# Substitutions in a nanobody against a RidA family protein

The target was a RidA family protein from Stutzerimonas nitrititolerans: MDGVPVVLGRRSLPSAGADRHQRLPARIAGQGGETADGWLSALFCEQVRQALKNLCTAIEAVGGSPQQIAKLTVLIVDHSEARLQVFGEELVHALGRGPKPACTLIPVPRLALDGMLFEVEAVVLLDEV

The starting nanobody, numbered sequentially along its chain, was: QVQLQESGGGLVQPGGSLRLSCAASGRTSSDSSMGWFRQAPGKGREFVASITGRGGAADYTDSVKGRFTISRDNAKNTMYLQMNNLKPEDTATYYCARADRTLRGGPGEGRYHWGQGTQVTVSS

The predicted pose of the binder on its target:
Amino acid sequence: MDGVPVVLGRRSLPSAGADRHQRLPARIAGQGGETADGWLSALFCEQVRQALKNLCTAIEAVGGSPQQIAKLTVLIVDHSEARLQVFGEELVHALGRGPKPACTLIPVPRLALDGMLFEVEAVVLLDEV
Amino acid sequence: QVQLQESGGGLVQPGGSLRLSCAASGRTSSDSSMGWFRQAPGKGREFVASITGRGGAADYTDSVKGRFTISRDNAKNTMYLQMNNLKPEDTATYYCARADRTLRGGPGEGRYHWGQGTQVTVSS
């Protein structure tokens, strides 16, 4: 279930810099923890793991890599510091060590489907070549 | 080929404590998430607690926060649930589950190995 609505940034700048290696933002639609065949785990940690996998798959589908993530936004049902720790562990596993992208975490009352506990969206900076 | 065995259930008075164990045998991965679910008579199976495979971060349903503690001992291939300050509403059959992404299945229980359950009864 890999949705990839790609919204490239606005037109290049008219300056001399606009004719060079500009990075193009791509917006990756929010990914939940469902597998391709529609299974959604009851475990928060498994939903996070799957959502991050889905995110990486969507990024790769538009020619990017997870190392090009500039911003994450995550939505968490019934957020707690315990769930923050789970998210942090899964993020390190998915992206490796090193600087993490800017991330906004938003506690929410619920997500689109019953049983959804986690959703992540990203802005990725793609290389123009 | 993974088998899970729960133990440690029993009858206890309100305010008491129990420690559940879930021993795994067969091929397992240290990266697998594990969890406890419970099912009271006439109700569906509900999430209680989970623990990640690598870092051991834990998550709990609201009604057990502060009273229950999940842990794992990877050397013994065993997960534990320490249940303190037990209440009558905690009465249920408790099941351990281990995630296994190599399993195929539809919604629900298709991606877990399940134990057979252990009964916890809190009677005033």

All structures and effects on binding were computational predictions, not measurements.

## Trial 1: Thr52 to Lys and Tyr112 to Met

Nanobody Thr52, in CDR2, lay against target Cys45 and Val86 and hydrogen-bonded to Glu89. In CDR3, Tyr112 contacted target Trp39 and Leu43 and hydrogen-bonded to Ser41 and the Ala42 backbone. Replacing both was expected to reduce affinity. No reliable binding mode emerged, perhaps because two sets of hydrogen bonds were disturbed at once.

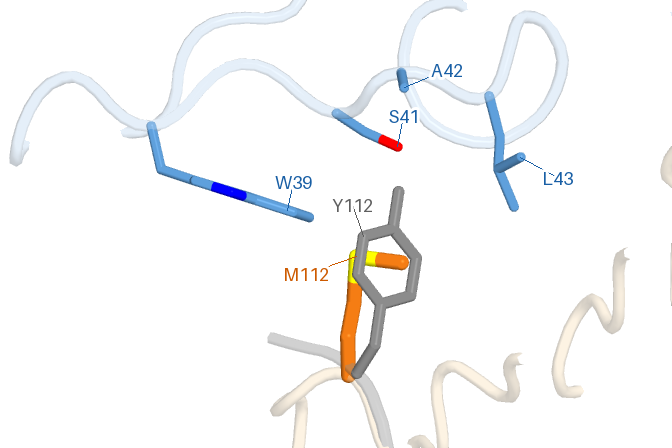
Tyr112 to Met, overlaid on the parent pose, with the old side chain gray, the new one orange, and target Trp39, Ser41, Ala42 and Leu43 blue. Dashes in these pictures mark polar contacts in a single prediction; only those that persist from model to model count as bonds in the text.

## Trial 2: Ser50 to Val and Asp59 to Glu

In CDR2, Ser50 touched target Leu43, and Asp59 formed a salt bridge with target Arg83. Expected affinity was essentially unchanged, so the parent sequence stayed. Val50 additionally reached target Cys45, while Glu59 kept the bridge but packed less closely. Nanobody Tyr112 lost its bond to target Ala42, so gains and losses may have cancelled.

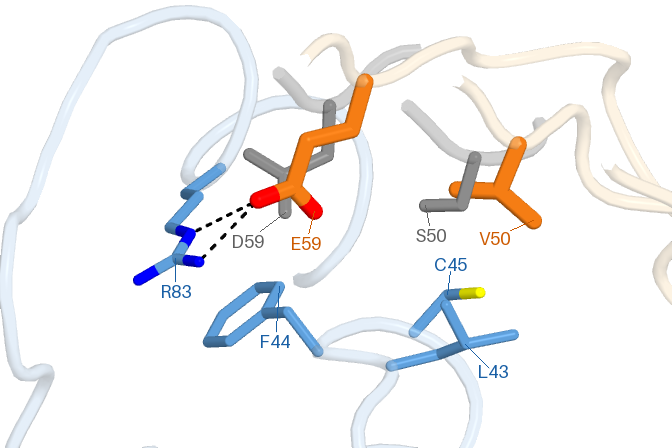
Ser50 to Val and Asp59 to Glu, with target Leu43, Cys45 and Arg83.

## Trial 3: Gly106 to Trp and Arg111 to Lys

In CDR3, Gly106 had no consistent partner, whereas Arg111 paired with target Asp37 and rested on Trp39. The substitutions were expected to reduce affinity. The nanobody could not be placed reliably, leaving the cause unresolved.

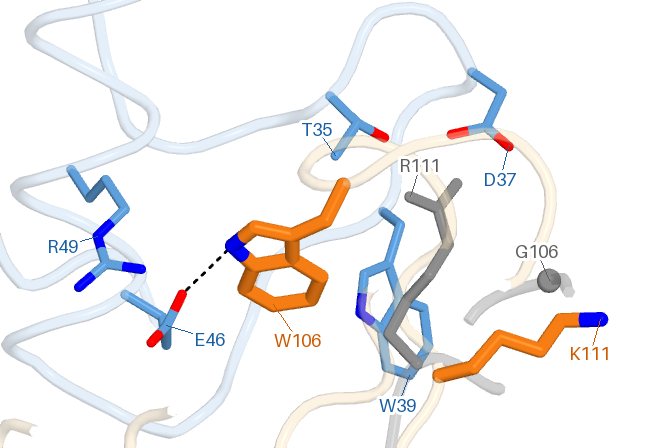
Gly106 to Trp and Arg111 to Lys, with target Asp37, Trp39, Glu46 and Arg49.

## Trial 4: Arg54 to Leu

Arg54 in CDR2 only grazed target His93. Leucine was expected to enhance affinity and entered the parent sequence. It packed against His93, probably a better fit than arginine in this pose. Elsewhere, nanobody Arg101 gained a salt bridge to target Glu46, and nanobody Asp31 lost a backbone hydrogen bond to target Arg49.

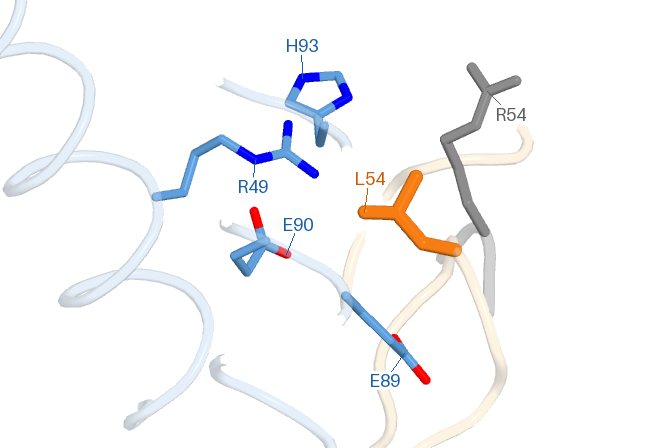
Arg54 to Leu, with target Arg49, Glu89, Glu90 and His93.

## Trial 5: Ser33 to Trp and Tyr112 to Met

Ser33 in CDR1 hydrogen-bonded to target Glu46, and nanobody Tyr112 held the target loop from Trp39 to Leu43. This pair was expected to reduce affinity sharply, and no dependable complex was predicted. Tryptophan may have crowded Glu46, and methionine lacked tyrosine's hydroxyl, but their effects could not be separated.

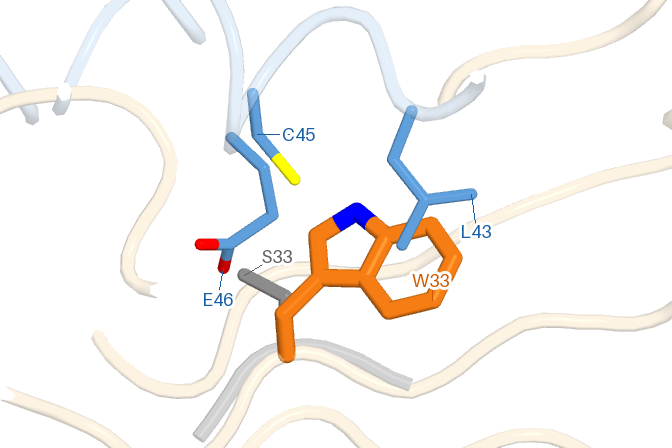
Ser33 to Trp, overlaid on the parent pose, with target Leu43, Cys45 and Glu46.

## Trial 6: Asp31 to Ser and Gly55 to Pro

Asp31 in CDR1 made a salt bridge with target Arg49, and Gly55 in CDR2 made a backbone hydrogen bond to target Glu89. A large reduction in affinity was expected, and the pose was uncertain. Either substitution could have contributed, since serine lacks the charge and proline has no backbone NH to donate.

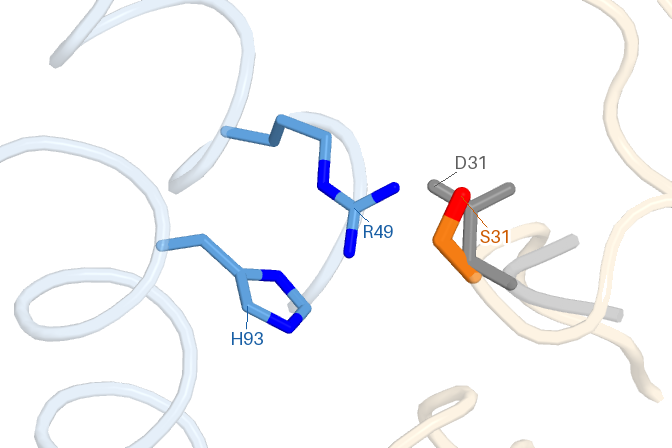
Asp31 to Ser, with target Arg49 and His93.

## Trial 7: Arg111 to Lys

Nanobody Arg111 lay against target Thr35 and Trp39 and paired with Asp37. Lysine alone was expected to reduce affinity. It retained only the Trp39 contact, suggesting that arginine's reach and broad guanidinium group mattered beyond its charge.

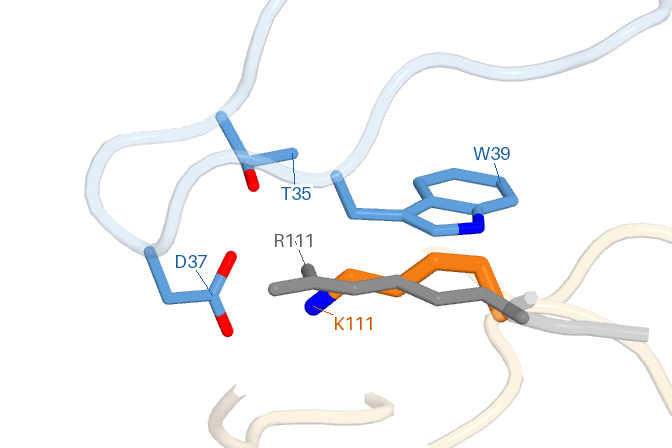
Arg111 to Lys, with target Thr35, Asp37 and Trp39.

## Trial 8: Gly110 to Tyr

Gly110 in CDR3 just brushed target Trp39. A tyrosine here was expected to reduce affinity. The ring reached target Thr35 and Trp39, but nanobody Arg111 lost its own contact with Thr35, so the added bulk may have competed with a useful neighbour.

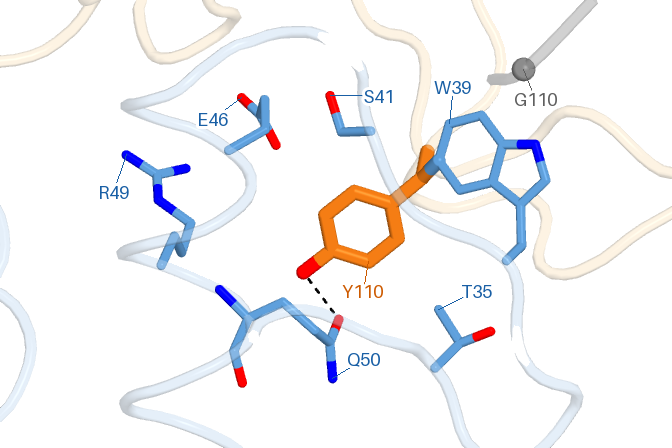
Gly110 to Tyr, with the parent overlaid on the new pose near target Thr35 and Trp39.

## Trial 9: Ser33 to Arg and Tyr112 to Ser

Nanobody Ser33 bonded to target Glu46, while nanobody Tyr112 both packed and hydrogen-bonded along the target's Trp39 loop. Together, the substitutions were expected to reduce affinity greatly. No convincing pose remained. Arginine, despite complementing Glu46 in charge, may have been too large, and serine may have lost tyrosine's packing.

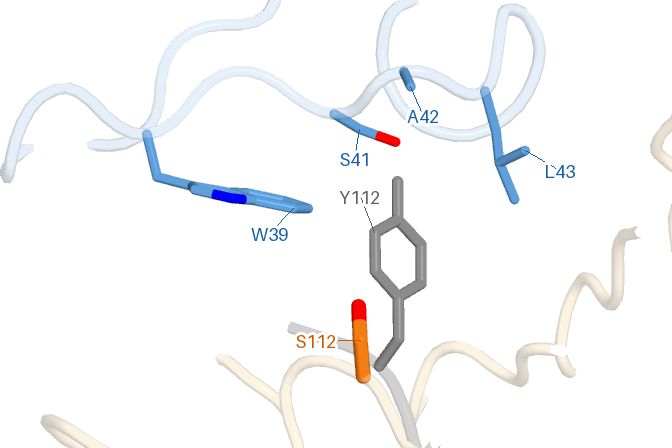
Tyr112 to Ser, overlaid on the parent pose, with target Trp39, Ser41, Ala42 and Leu43.

## Trial 10: Gly110 to Arg and Arg111 to Lys

In CDR3, Gly110 skimmed target Trp39, and Arg111 engaged target Thr35, Asp37 and Trp39. Changing both was expected to reduce affinity. The binding geometry was unresolved, and because Lys111 had been unfavourable alone, Arg110 could not be judged.

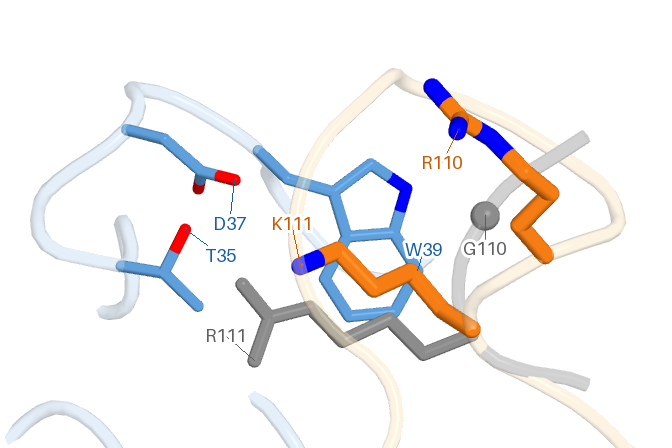
Gly110 to Arg and Arg111 to Lys, with target Thr35, Asp37 and Trp39.

## Trial 11: Leu54 to Arg and Tyr112 to Asp

Nanobody Leu54 rested on target His93. Nanobody Tyr112 still covered target Trp39 and Leu43 and bonded to Ser41 and Ala42. The pair was expected to enhance affinity greatly, and this variant became the parent sequence.

The pose shifted. Asp112 kept both hydrogen bonds and packed against target Trp39 and Ser41, giving up Leu43. Arg54 now formed a salt bridge with target Glu90 and both packed against and hydrogen-bonded to His93, although it approached the target's positive Arg49. Nanobody Asp59 and Trp114 gained contacts with target Ala82 and Ala42, respectively. Meanwhile, nanobody Phe47 left target Leu43, and nanobody Thr52 and Gly55 lost their bonds to target Glu89.

Because Arg54 was a reversion, this variant differed from the start only by Asp112, which therefore accounted for the predicted gain over that design. The shorter side chain probably let the nanobody settle where Arg54 became useful.

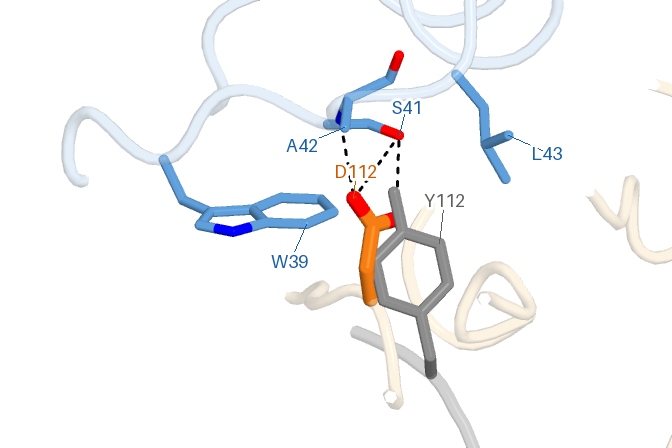
Tyr112 to Asp, with target Trp39, Ser41, Ala42 and Leu43.

## Trial 12: Gly35 to Ile and Arg98 to Lys

Gly35 in CDR1 and Arg98 in CDR3 each made only marginal contact with target Leu43. Substituting them was expected to reduce affinity severely. There was no trustworthy pose to explain this, though isoleucine may have filled space needed by Leu43, or lysine may have altered the shape of CDR3.

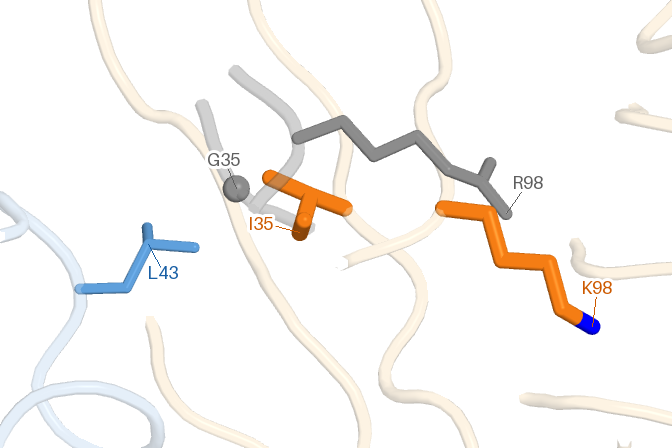
Gly35 to Ile and Arg98 to Lys, with target Leu43.

## Trial 13: Ala57 to Tyr and Arg111 to Phe

Ala57 in CDR2 lightly touched the target helix at Gln85, Val86 and Glu89. Nanobody Arg111 now contacted only target Trp39. The two aromatic replacements were expected to reduce affinity markedly, and the nanobody's placement became uncertain. Crowding against the helix and loss of the arginine were both plausible causes.

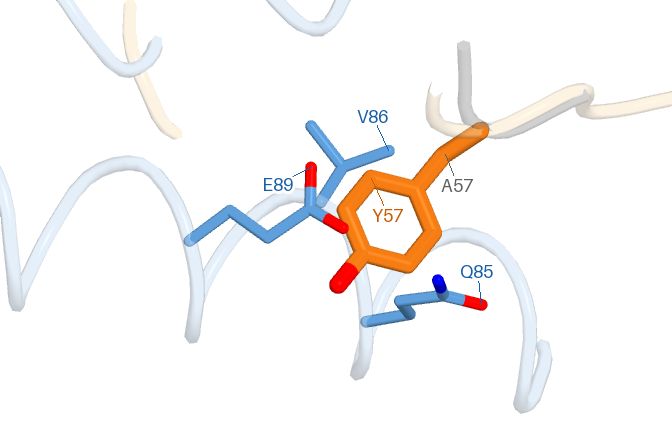
Ala57 to Tyr, overlaid on the parent pose, with target Gln85, Val86 and Glu89.

## Trial 14: Gly110 to Gln

Nanobody Gly110 remained at the fringe of target Trp39. Glutamine was expected to leave affinity about the same and was not kept. It found no lasting partner, and nanobody Asp112 lost its packing against Trp39, apparently at little cost.

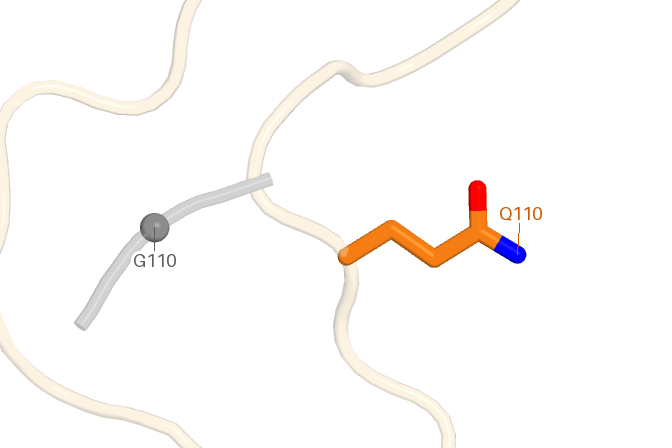
Gly110 to Gln, with the parent overlaid on the new pose.

## Trial 15: Asp59 to Ile and Gly110 to Ala

Nanobody Asp59 touched target Ala82 and formed a salt bridge with Arg83, while nanobody Gly110 grazed target Trp39. These substitutions were expected to enhance affinity, and both joined the parent sequence.

Ile59 nestled among target Phe44, Ala82, Arg83 and Val86, whereas Ala110 made no persistent contact. Covering this largely nonpolar patch plausibly outweighed the salt bridge, whose charges were costly to remove from water. Neither substitution was tried alone, however, and alanine might also have stiffened CDR3.

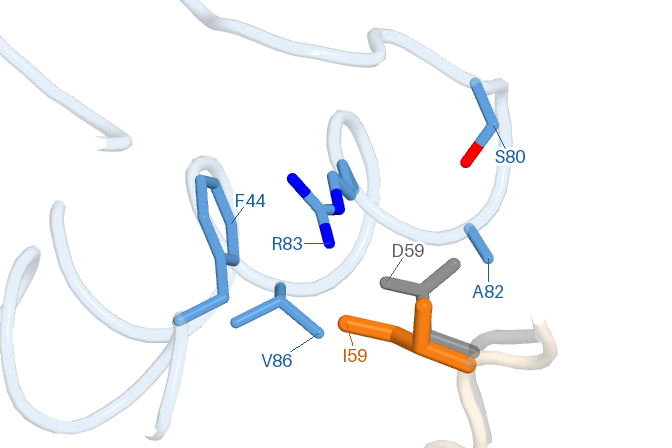
Asp59 to Ile, with target Phe44, Ala82, Arg83 and Val86.

## Trial 16: Arg104 to Asn

Arg104 in CDR3 had no regular contact with the target. No appreciable change in affinity was expected, and the parent sequence was retained. Asparagine also found no partner, consistent with a position outside the interface.

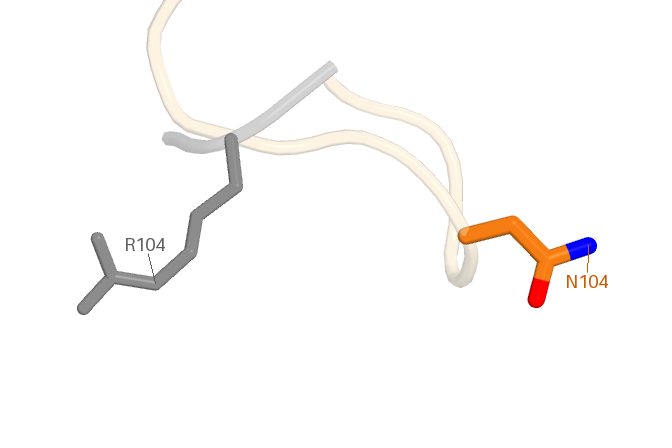
Arg104 to Asn, with the parent overlaid on the new pose.

## Trial 17: Ser32 to Thr and Glu109 to Leu

Ser32 in CDR1 brushed target Glu46 and Arg49, and Glu109 in CDR3 had no stable target partner. The pair was expected to leave affinity much as it was and was not adopted. Both new residues stayed peripheral. Nanobody Ser33 and Ala110 gained contacts with target Leu43 and Trp39, respectively, without evident benefit.

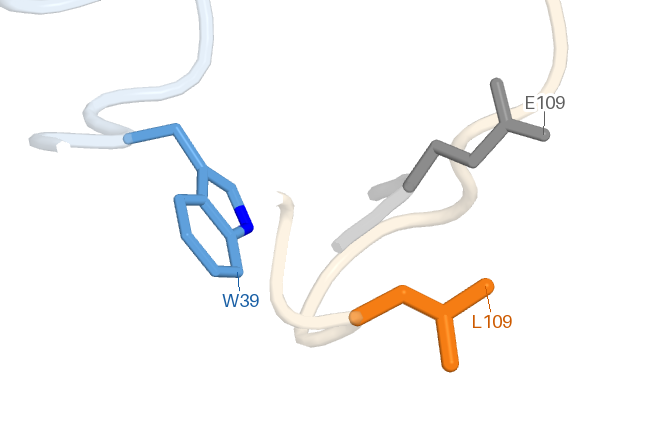
Glu109 to Leu, with the parent overlaid on the new pose near target Trp39.

## The final design and what the predictions favoured

The best design came from trial 15 and carried Asp59 to Ile, Gly110 to Ala and Tyr112 to Asp. Together they were expected to enhance affinity greatly over the start, with a confidently predicted interface.

Its sequence was: QVQLQESGGGLVQPGGSLRLSCAASGRTSSDSSMGWFRQAPGKGREFVASITGRGGAAIYTDSVKGRFTISRDNAKNTMYLQMNNLKPEDTATYYCARADRTLRGGPGEARDHWGQGTQVTVSS

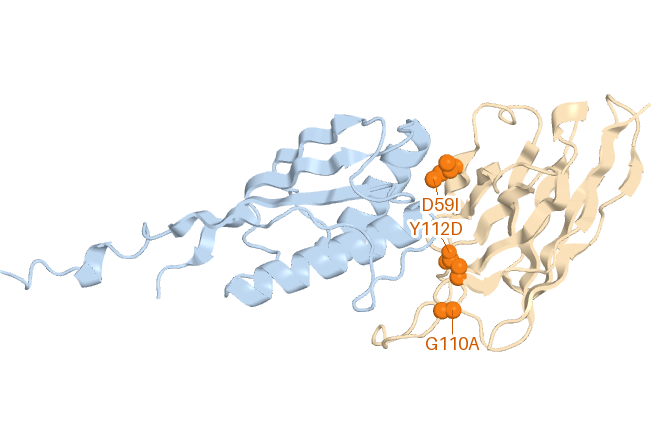
The final complex, with the target pale blue, the nanobody pale orange and side chains differing from the start as orange spheres.

Along the target's loop, the predictions favoured a short hydrogen-bond acceptor, nanobody Asp112, facing target Ser41 and Ala42. Around it, nanobody Arg111 lay on target Trp39, and the framework aromatics Phe37 and Trp114 covered target Ala42.

On the target's helices, they favoured hydrophobic nanobody Ile59 at the Phe44 and Val86 patch, with compact Thr52 packing beside it. The main polar anchors were acidic Asp31 opposite target Arg49, small Ser33 bonding to target Glu46, and basic Arg54 reaching target Glu90 and His93.

The predictions argued against lysine at nanobody position 111 and tyrosine at 110, each tried alone before the pose shifted. Bulky residues at nanobody positions 33, 35, 52 and 57, proline at 55 and loss of the acid at 31 also looked best avoided, although that evidence came only from paired substitutions.